Antibody replacements against a DUF3343 domain-containing protein from Evtepia sp.

The surface this antibody Fv covers runs from the target's first few residues and a short helix across to the strands and loops near the end of its chain.

The target sequence is: MMVYLIMCRSLTYAQRVANALERGGIPARVLRSPEELSPAGCSYSVKIAQRNLARALTILHGARLPYLGIYVNSAGYGYQEVTP

The starting heavy and light variable domains are: VH: EVQLVESGGVVVQPGGSLRLSCAASGFTFSDRAMSWVRQAPGKGLEWVSLISLDGSYTYYADSVKGRFTISRDNSKNSLYLQMSSLRAEDTALYYCASIVKEPGKFTGFLMDVWGKGTTVTVSS VL: DIQMTQSPSSLSASVGDRVTITCQASQVIFTWLNWYQQKPGKAPKLLIYDASKLYTGVPSRFSGSGSGTDFTFTISSLQPEDIATYYCQQAIILPITFGPGTKVDIK

Computed backbone of the complex, before any changes:
């Protein structure tokens, strides 16, 4: 299954993002960002299924929750930034 | 030149099986995700399946899950579609297509190179 | 799944006319929308990607615009070789889905 990572600057922001998505019925999981996306190892991401991306972004933009970027590792191309 | 050539389309009976092939040339095949798209006579385009660069991830339309299997052999620059439990509604022209490789940013699932298609007819 | 619709289903226009086709997605897809041209008896060809970007080698009379759910494809001056069916396609999620197509003919 293809998944997306919503990269956040801190654990606190990642948890706020995940909580908002869960309240909206979107399963969301906080994890430490993959090393290739955060070489300093200081960021956290929220993992969601690809089918939920559009709804997730609608929720986050409506709640004005900030994020650093959205990334996908699909089709074997490595992690690539997705521009909403 | 960049080219995709499908083969293997024939007339088969309902419940039958068939394997389609797609031969690629003129580009680095192992750098591209690949897709099958079909078009029933007089109808629009319907996505069927997609496979990742190294074959480790496969994806299917609900209408074909459990009946079709996509695969690739990068050493032979070849893409395959194994079809089983064929139904009349699978009758279509089947295209293979490559997914654009873009450095840096994912621009979605776009198909830049298409073959000419191979016709599958499922009839009793 | 994301359903795609197109308007009109068909149209006829004269050489030199401006032709406009619209496409609507059932969910927000941002700018992840592609346009394909399929001439009679031929495979589809990619014309526009990311809503508005011209694919390599595509004539500049073709253009696209829009974001969110509403998208427009324009041929600024219709040519005889533009007789084809045009499909929009959302590119954001699997399953990949296409619009039903718009058939463009010359009067």
């Amino acid at each position: 299954m293809m998944v997306y990572l919503i990269m956040c600057r801190s654990l606190t922001y990642a948890q706020r993002v995940a909580n908002a998505l869960e309240r909206g019925g979107i399963p969301a999981r906080v994890l430490r960002s993959p090393e290739e996306l955060s070489p300093a190892g200081c960021s956290y991401s929220v993992k969601i299924a690809q089918r939920n991306l559009a709804r997730a972004l609608t929720i986050l933009h409506g709640a004005r929750l900030p994020y650093l970027g959205i990334y996908v590792n699909s089709a074997g191309y490595g992690y690539q930034e997705v521009t909403p | 030149e960049v080219q995709l050539v499908e083969s293997g389309g024939v007339v088969v009976q309902p419940g039958g099986s068939l394997r389609l092939s797609c031969a690629a040339s003129g580009f680095t095949f192992s750098d591209r995700a690949m897709s099958w798209v079909r078009q029933a006579p007089g109808k629009g385009l319907e996505w069927v399946s997609l496979i990742s660069l190294d074959g480790s991830y496969t994806y299917y339309a609900d209408s074909v899950k459990g009946r079709f299997t996509i695969s690739r052999d990068n050493s032979k620059n070849s893409l395959y579609l194994q079809m089983s439990s064929l139904r009349a509604e699978d009758t279509a022209l089947y295209y293979c297509a490559s997914i654009v490789k873009e450095p840096g940013k994912f621009t979605g699932f776009l198909m830049d190179v298409w073959g000419k298609g191979t016709t599958v007819t499922v009839s009793s | 799944d994301i359903q795609m619709t197109q308007s009109p289903s068909s149209l006829s226009a004269s050489v030199g006319d401006r032709v406009t086709i619209t496409c609507q997605a059932s969910q927000v897809i941002f700018t992840w929308l592609n346009w394909y041209q399929q001439k009679p008896g031929k495979a589809p060809k990619l014309l526009i990607y990311d809503a508005s970007k011209l694919y390599t080698g595509v004539p500049s009379r073709f253009s696209g615009s829009g974001s969110g759910t509403d998208f427009t494809f324009t041929i600024s001056s219709l040519q005889p070789e533009d007789i084809a069916t045009y499909y929009c396609q959302q590119a954001i999620i699997l399953p990949i889905t296409f619009g039903p197509g718009t058939k463009v003919d010359i009067k």

All structures and binding verdicts here come from computation, not experiment. H: and L: mark the antibody's heavy and light chains, residues without a prefix belong to the target, and numbering is sequential along each chain. Each mutant is built on the running best and compared with it, beginning with the starting design.

L:Phe30, in CDR-L1, rests against Leu57 and Pro84. Is L:F30I likely to strengthen binding? No, it probably weakens it greatly, and it is dropped. No reliable bound arrangement emerges. Isoleucine is also hydrophobic, but its short, branched shape may not span the gap between helix and chain end as a flat ring does.

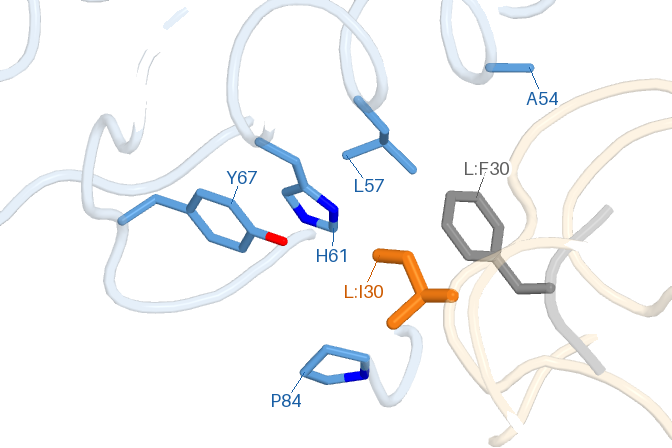
L:F30I near Leu57 and Pro84, with the old side chain gray, the new one orange and target residues blue. In every panel, a dashed line is a polar contact in that particular model; only those that persist from model to model count as bonds in the text.

L:Trp32, in the same loop, touches Leu53, Val82 and Thr83 and hydrogen-bonds to the Thr83 backbone. After L:W32Y, is the antibody predicted to attach better? Yes, far better, and this mutant becomes the running best. Tyrosine keeps the Val82 contact and the hydrogen bond while giving up the other packing. Elsewhere, H:Ala33 meets Ala75, and H:Tyr59 lies against Ser74 and bonds to its backbone. The smaller side chain may let the whole antibody settle more closely.

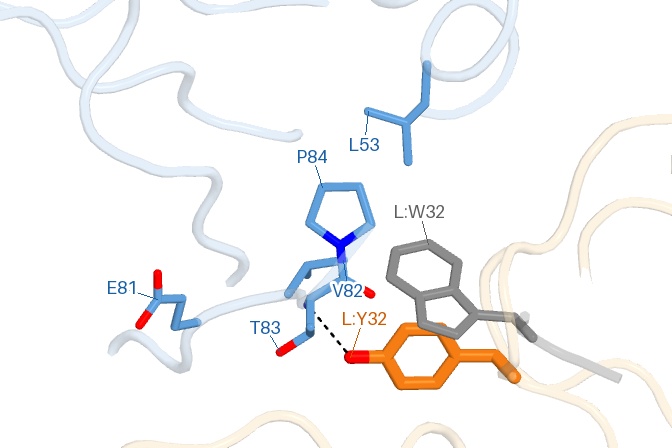
L:W32Y beside Leu53, Val82 and Thr83.

H:Phe106, in CDR-H3, nestles among Val72, Gln80 and Val82 and shares a backbone hydrogen bond with Glu81, while L:Phe30 now touches Leu53, Leu57 and Pro84. Does modelled binding survive H:F106L+L:F30V intact? No, it weakens sharply, and the pair is discarded. The complex cannot be modelled with confidence. Both sites lose an aromatic ring, and the earlier isoleucine result suggests L:F30V could be enough, so the cost of H:Leu106 is unknown.

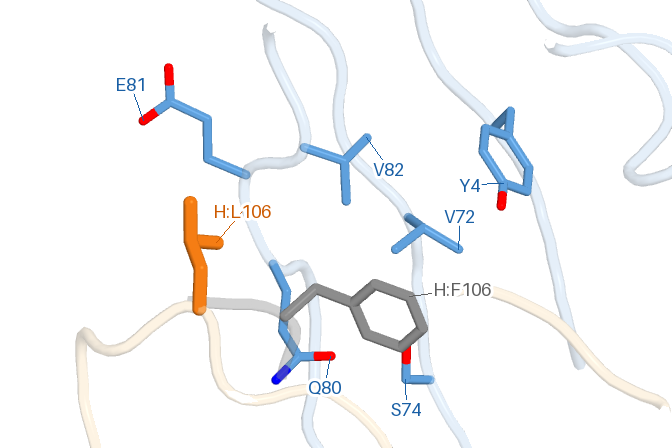
H:F106L among Val72, Gln80, Glu81 and Val82.

In CDR-H3, H:Val100 grazes Tyr77 and H:Lys101 lies against it. How does H:V100A+H:K101H fare in the prediction? About equally, so the running best stands. Alanine makes no lasting contact, while histidine stays on Tyr77 and hydrogen-bonds to Gln80. The H:Asp31 backbone gains a bond to Tyr77, but the H:Ile99 backbone loses one, and H:Ala33 stops packing against Ala75 and Tyr77. Gains and losses plausibly cancel.

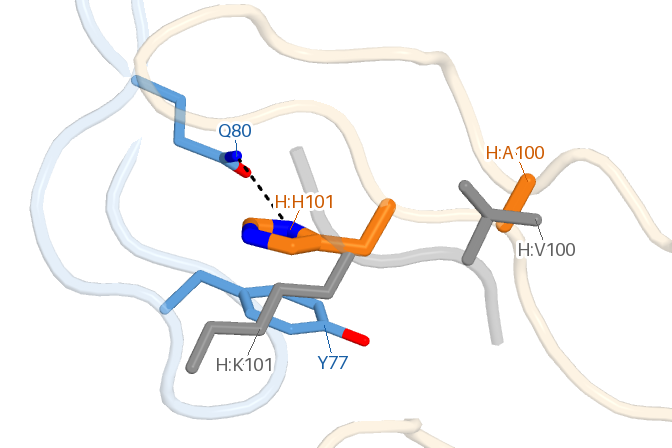
H:V100A+H:K101H near Tyr77 and Gln80.

H:Leu53, in CDR-H2, covers Gly76 and Tyr77 and forms a backbone-to-backbone bond with Ala75, and H:Val100 only skims Tyr77. With H:L53R+H:V100K, would the antibody be expected to hold on more firmly? No, less firmly, and neither is kept. Arginine still touches Tyr77 and bonds to the Gly76 backbone, but the Ala75 bond goes, and lysine finds no stable partner. H:Ala33 also lets go of Ala75, and H:Tyr59 of Ser74. The grip on this turn seems to loosen, though either replacement could be responsible.

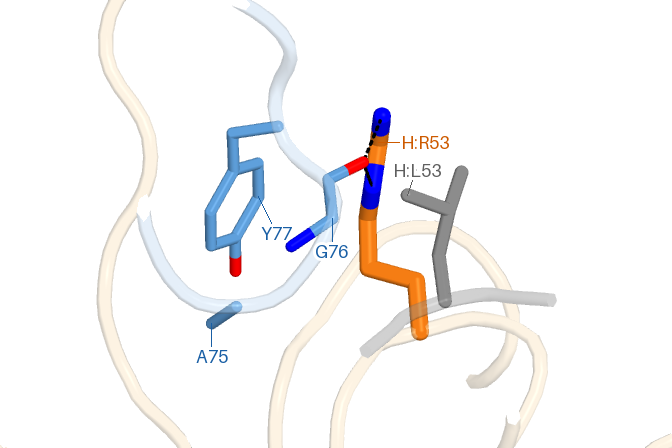
H:L53R beside Ala75, Gly76 and Tyr77.

H:Phe109, in CDR-H3, contacts Met2 and Ser74, and L:Tyr32 holds Val82 and the Thr83 backbone. Is H:F109L+L:Y32S likely to strengthen binding? No, it is probably neutral, and it is set aside. Leucine only brushes Met2, Ser74 and Ala75, and serine has no consistent contact. H:Tyr59 leaves Ser74, and H:Gly104 trades its backbone bond with Glu81 for one with Gln80. H:Lys105 now leans on Glu81 and bonds to Thr83, so CDR-H3 may compensate for the missing rings.

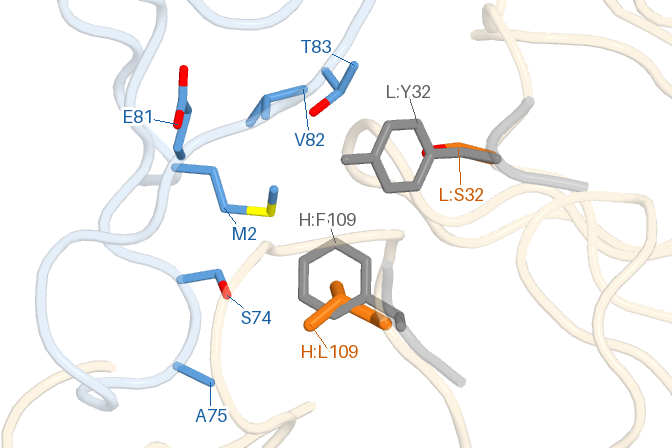
H:F109L+L:Y32S with Met2, Ser74, Val82 and Thr83.

H:Lys101 sits against Tyr77, and L:Phe30 against Leu53, Leu57 and Pro84. After H:K101N+L:F30Y, does the modelled antibody attach better? Yes, it attaches better, and both are carried forward in the new running best. Asparagine stays on Tyr77, while tyrosine packs only against Pro84. These contacts do not explain the gain, and neither replacement can be credited alone. Tyrosine does preserve the ring that isoleucine and valine lack.

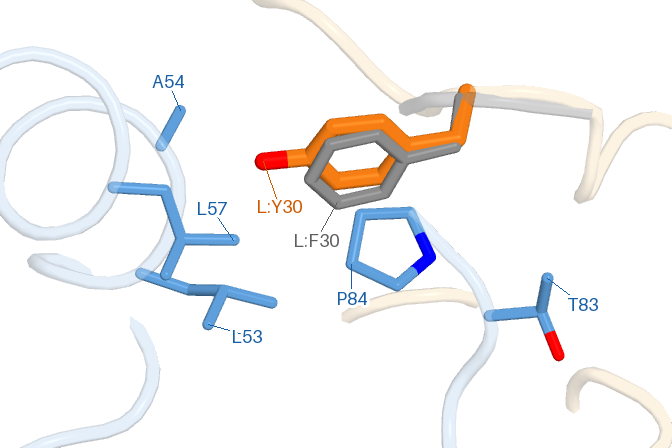
L:F30Y near Leu53, Leu57 and Pro84.

H:Ser56, in CDR-H2, has no lasting contact with the target. Does predicted binding survive H:S56N intact? Yes, intact but no better, so serine stays. Asparagine finds no partner either, as might be expected of a small polar swap outside the contact area.

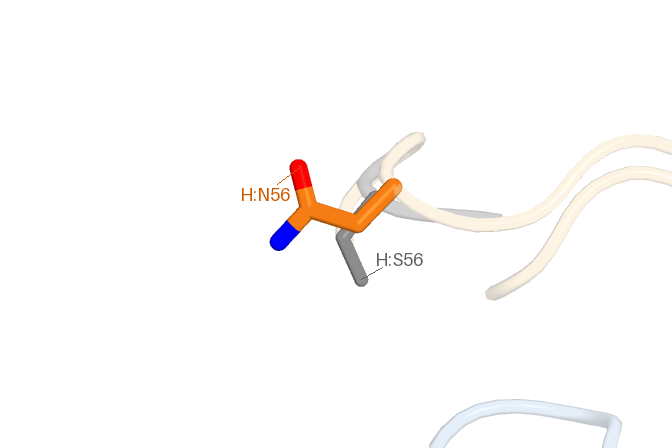
H:S56N, with no target residue close enough to be drawn.

H:Asn101 touches Tyr77, and H:Gly104, further along CDR-H3, bonds backbone to backbone with Glu81. How does H:N101D+H:G104S fare against the running best? It is predicted to fare worse and is dropped. Both contacts persist, although H:Ala33 loses touch with Ala75. A negative charge may sit poorly by the Tyr77 ring, or the loop may need glycine's flexibility; the pair cannot tell these apart.

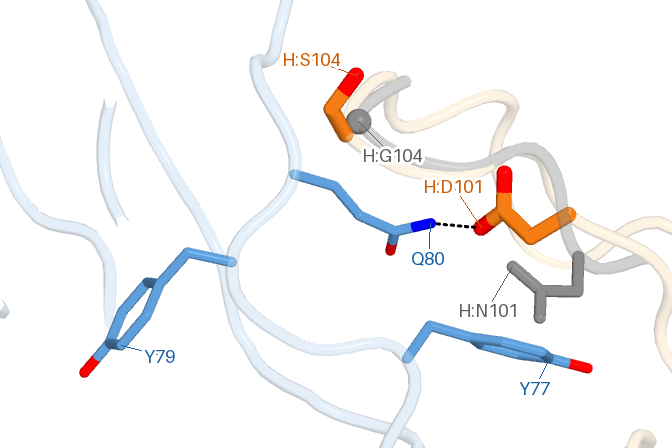
H:N101D+H:G104S near Tyr77, Tyr79 and Gln80.

H:Arg32, in CDR-H1, just reaches Tyr77, and L:Ile93, in CDR-L3, rests on Gln50. With H:R32Y+L:I93E, would the predicted hold be firmer? No, about as firm as before, and the running best is unchanged. Tyrosine remains at the fringe of Tyr77. Glutamate lies along Arg51 and hydrogen-bonds to the backbone of Leu53 and Ala54. H:Tyr57 reaches Met1, H:Tyr59 bonds to the Met2 backbone and H:Asp62 forms a salt bridge with Arg51, while L:Leu94 loses its backbone bond to Gln50. The cost of shedding water from a charged group may offset these gains.

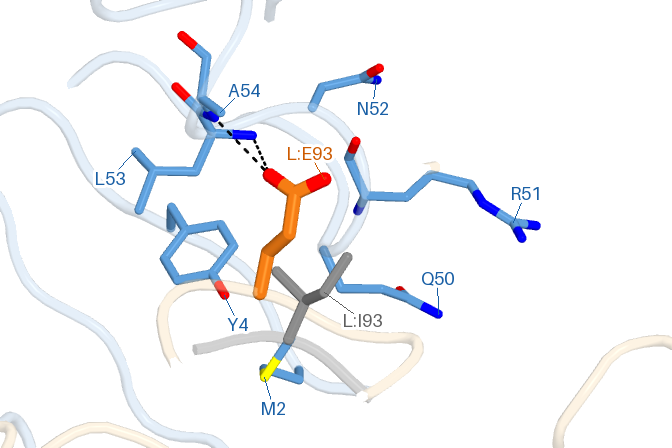
L:I93E beside Gln50, Arg51, Leu53 and Ala54.

H:Asp31, in CDR-H1, makes only glancing contact with Tyr77. Is H:D31S likely to strengthen binding? No, it is probably neutral, and it is not adopted. Serine is just as marginal, which suggests that the charge here contributes little.

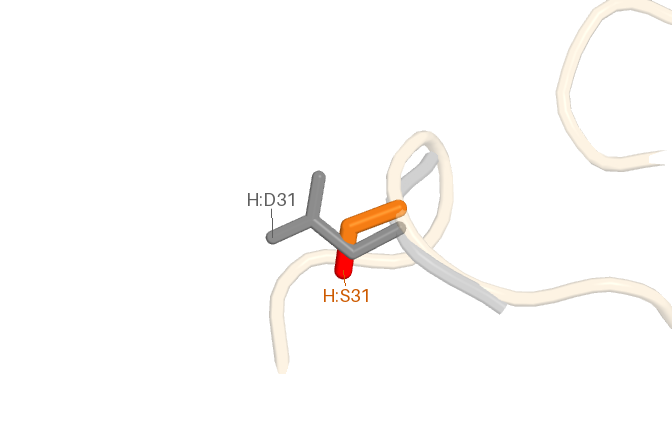
H:D31S, with no target residue within drawing range.

H:Ala33, also in CDR-H1, fits against Ala75 and Tyr77, and its backbone bonds to Tyr77. After H:A33W, is the antibody expected to attach better? No, far less well, and alanine stays. The antibody shifts, leaving tryptophan against Arg55 and Ile59. H:Ser52 and H:Leu53 lose their hold on Ala75, and H:Tyr59 its bond to Ser74. The original site probably has no room for so large a side chain.

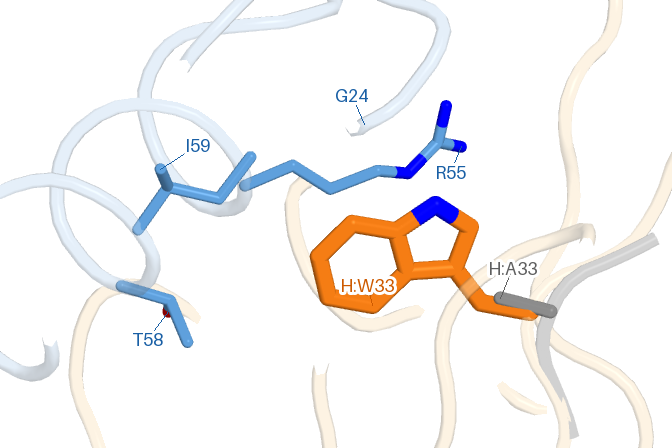
H:A33W with Arg55, Thr58 and Ile59, the earlier antibody overlaid on the mutant's pose.

Does modelled binding survive H:A33F, which replaces that same alanine against Ala75 and Tyr77? No, it weakens severely, and this mutant is dropped too. No trustworthy docking is found. Even a single ring seems too bulky where the target's turn comes so close.

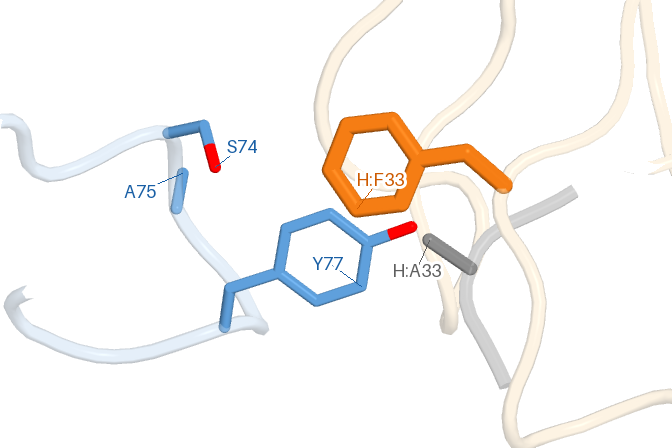
H:A33F beside Ser74, Ala75 and Tyr77.

H:Asp31 still sits at the edge of Tyr77. How does H:D31Y fare in the model? About equally, so aspartate remains. Tyrosine hardly reaches Tyr77 either, and the distant L:Tyr30 picks up Leu57. With acidic, small and aromatic residues performing alike, this position probably faces mostly solvent.

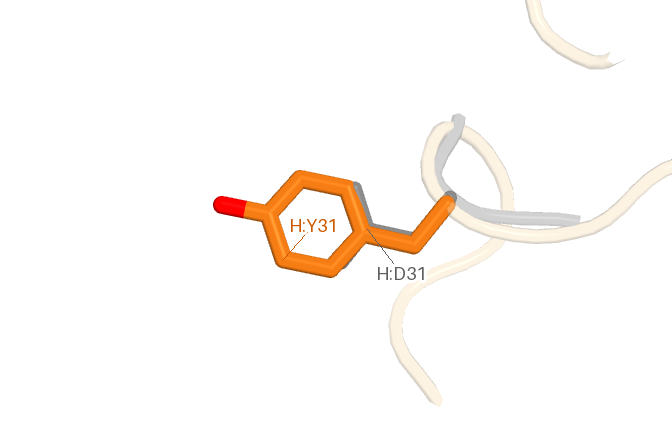
H:D31Y, with no target residue near enough to show.

H:Leu53 lies over Gly76 and Tyr77 with its backbone bonded to Ala75, while L:Leu94, in CDR-L3, touches Met2 and makes a backbone bond to Gln50. With H:L53Y+L:L94G, would the antibody be expected to hold more firmly? No, far less firmly, and both are discarded. The model settles on no dependable complex. Tyrosine may crowd the turn, and glycine may leave Met2 uncovered and slacken the loop, but their shares are unknown.

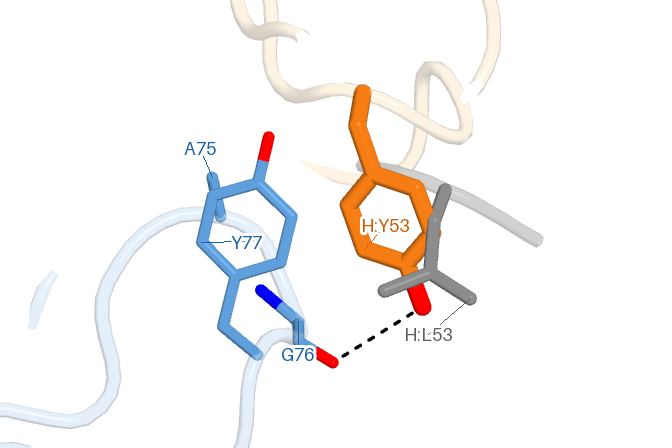
H:L53Y near Ala75, Gly76 and Tyr77.

H:Thr107, in CDR-H3, has no regular target contact, and L:Ile93 rests on Gln50. Is H:T107I+L:I93Q likely to strengthen binding? Yes, likely, and the pair joins the running best. H:Ile107 also stays clear of the target. Glutamine packs against Tyr4 and Arg51 and hydrogen-bonds to the backbone of Arg51, Leu53 and Ala54. H:Tyr57 meets Met1 and H:Asp62 forms a salt bridge with Arg51, although positive H:Lys65 also nears that arginine. Backbone bonds from H:Lys105 to Gln80 and from L:Leu94 to Gln50 are lost. Unlike glutamate, a neutral amide can both donate and accept hydrogen bonds, which may suit this exposed backbone, but an indirect effect of H:Ile107 cannot be excluded.

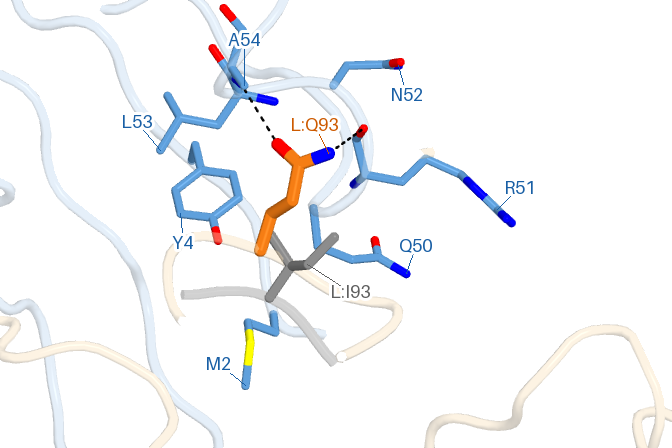
L:I93Q among Tyr4, Arg51, Leu53 and Ala54.

H:Phe106 lies among Val72, Gln80 and Val82, its backbone paired with Glu81. After H:F106D, is the antibody predicted to attach better? No, far less well, so phenylalanine stays. The prediction yields no credible binding position. Aspartate probably leaves the valines uncovered and brings a negative charge close to Glu81.

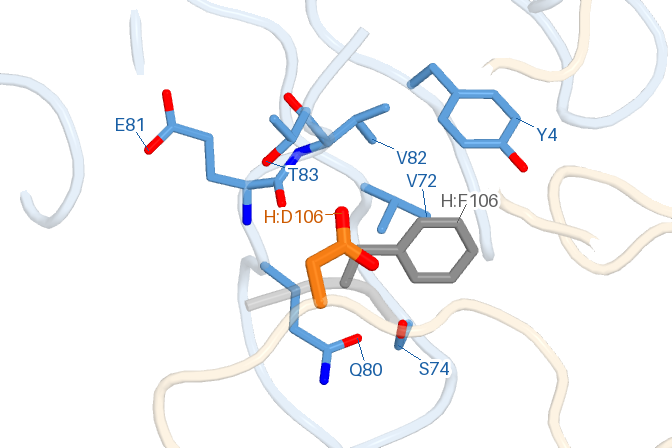
H:F106D near Val72, Gln80, Glu81 and Val82, overlaid on the earlier design's pose.

The best design overall carries H:K101N+H:T107I+L:F30Y+L:W32Y+L:I93Q. It has a confidently modelled interface and is predicted to bind far better than the starting antibody.

Its sequence is: VH: EVQLVESGGVVVQPGGSLRLSCAASGFTFSDRAMSWVRQAPGKGLEWVSLISLDGSYTYYADSVKGRFTISRDNSKNSLYLQMSSLRAEDTALYYCASIVNEPGKFIGFLMDVWGKGTTVTVSS VL: DIQMTQSPSSLSASVGDRVTITCQASQVIYTYLNWYQQKPGKAPKLLIYDASKLYTGVPSRFSGSGSGTDFTFTISSLQPEDIATYYCQQAIQLPITFGPGTKVDIK

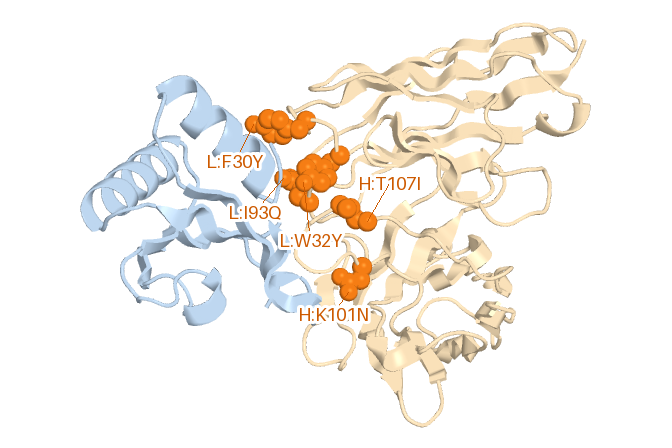
The whole final complex, with the target pale blue, the antibody pale orange and side chains that differ from the start as orange spheres.

What, then, does this target want from a binder? The predictions favor an aromatic ring at H:106 over Val72 and Val82, and another at L:30 against Leu57 and Pro84. At L:32, tyrosine is preferred to tryptophan, though serine is tolerated together with H:F109L. Around Ala75, Gly76 and Tyr77, they favor a small residue at H:33 and keeping leucine at H:53, with their backbone hydrogen bonds intact. Neutral amides appear to suit H:101 beside Tyr77 and L:93 at the start of the helix, although each arrives with a second replacement. Keeping H:Gly104 by Glu81 and H:Phe109 and L:Leu94 on Met2 is the cautious choice, while H:31 and H:56 seem to matter little.

The predictions argue against bulky rings at H:33, branched aliphatic residues at L:30 and aspartate at H:106. Less certainly, since they appear only in pairs, they also disfavor arginine or tyrosine at H:53 and aspartate at H:101.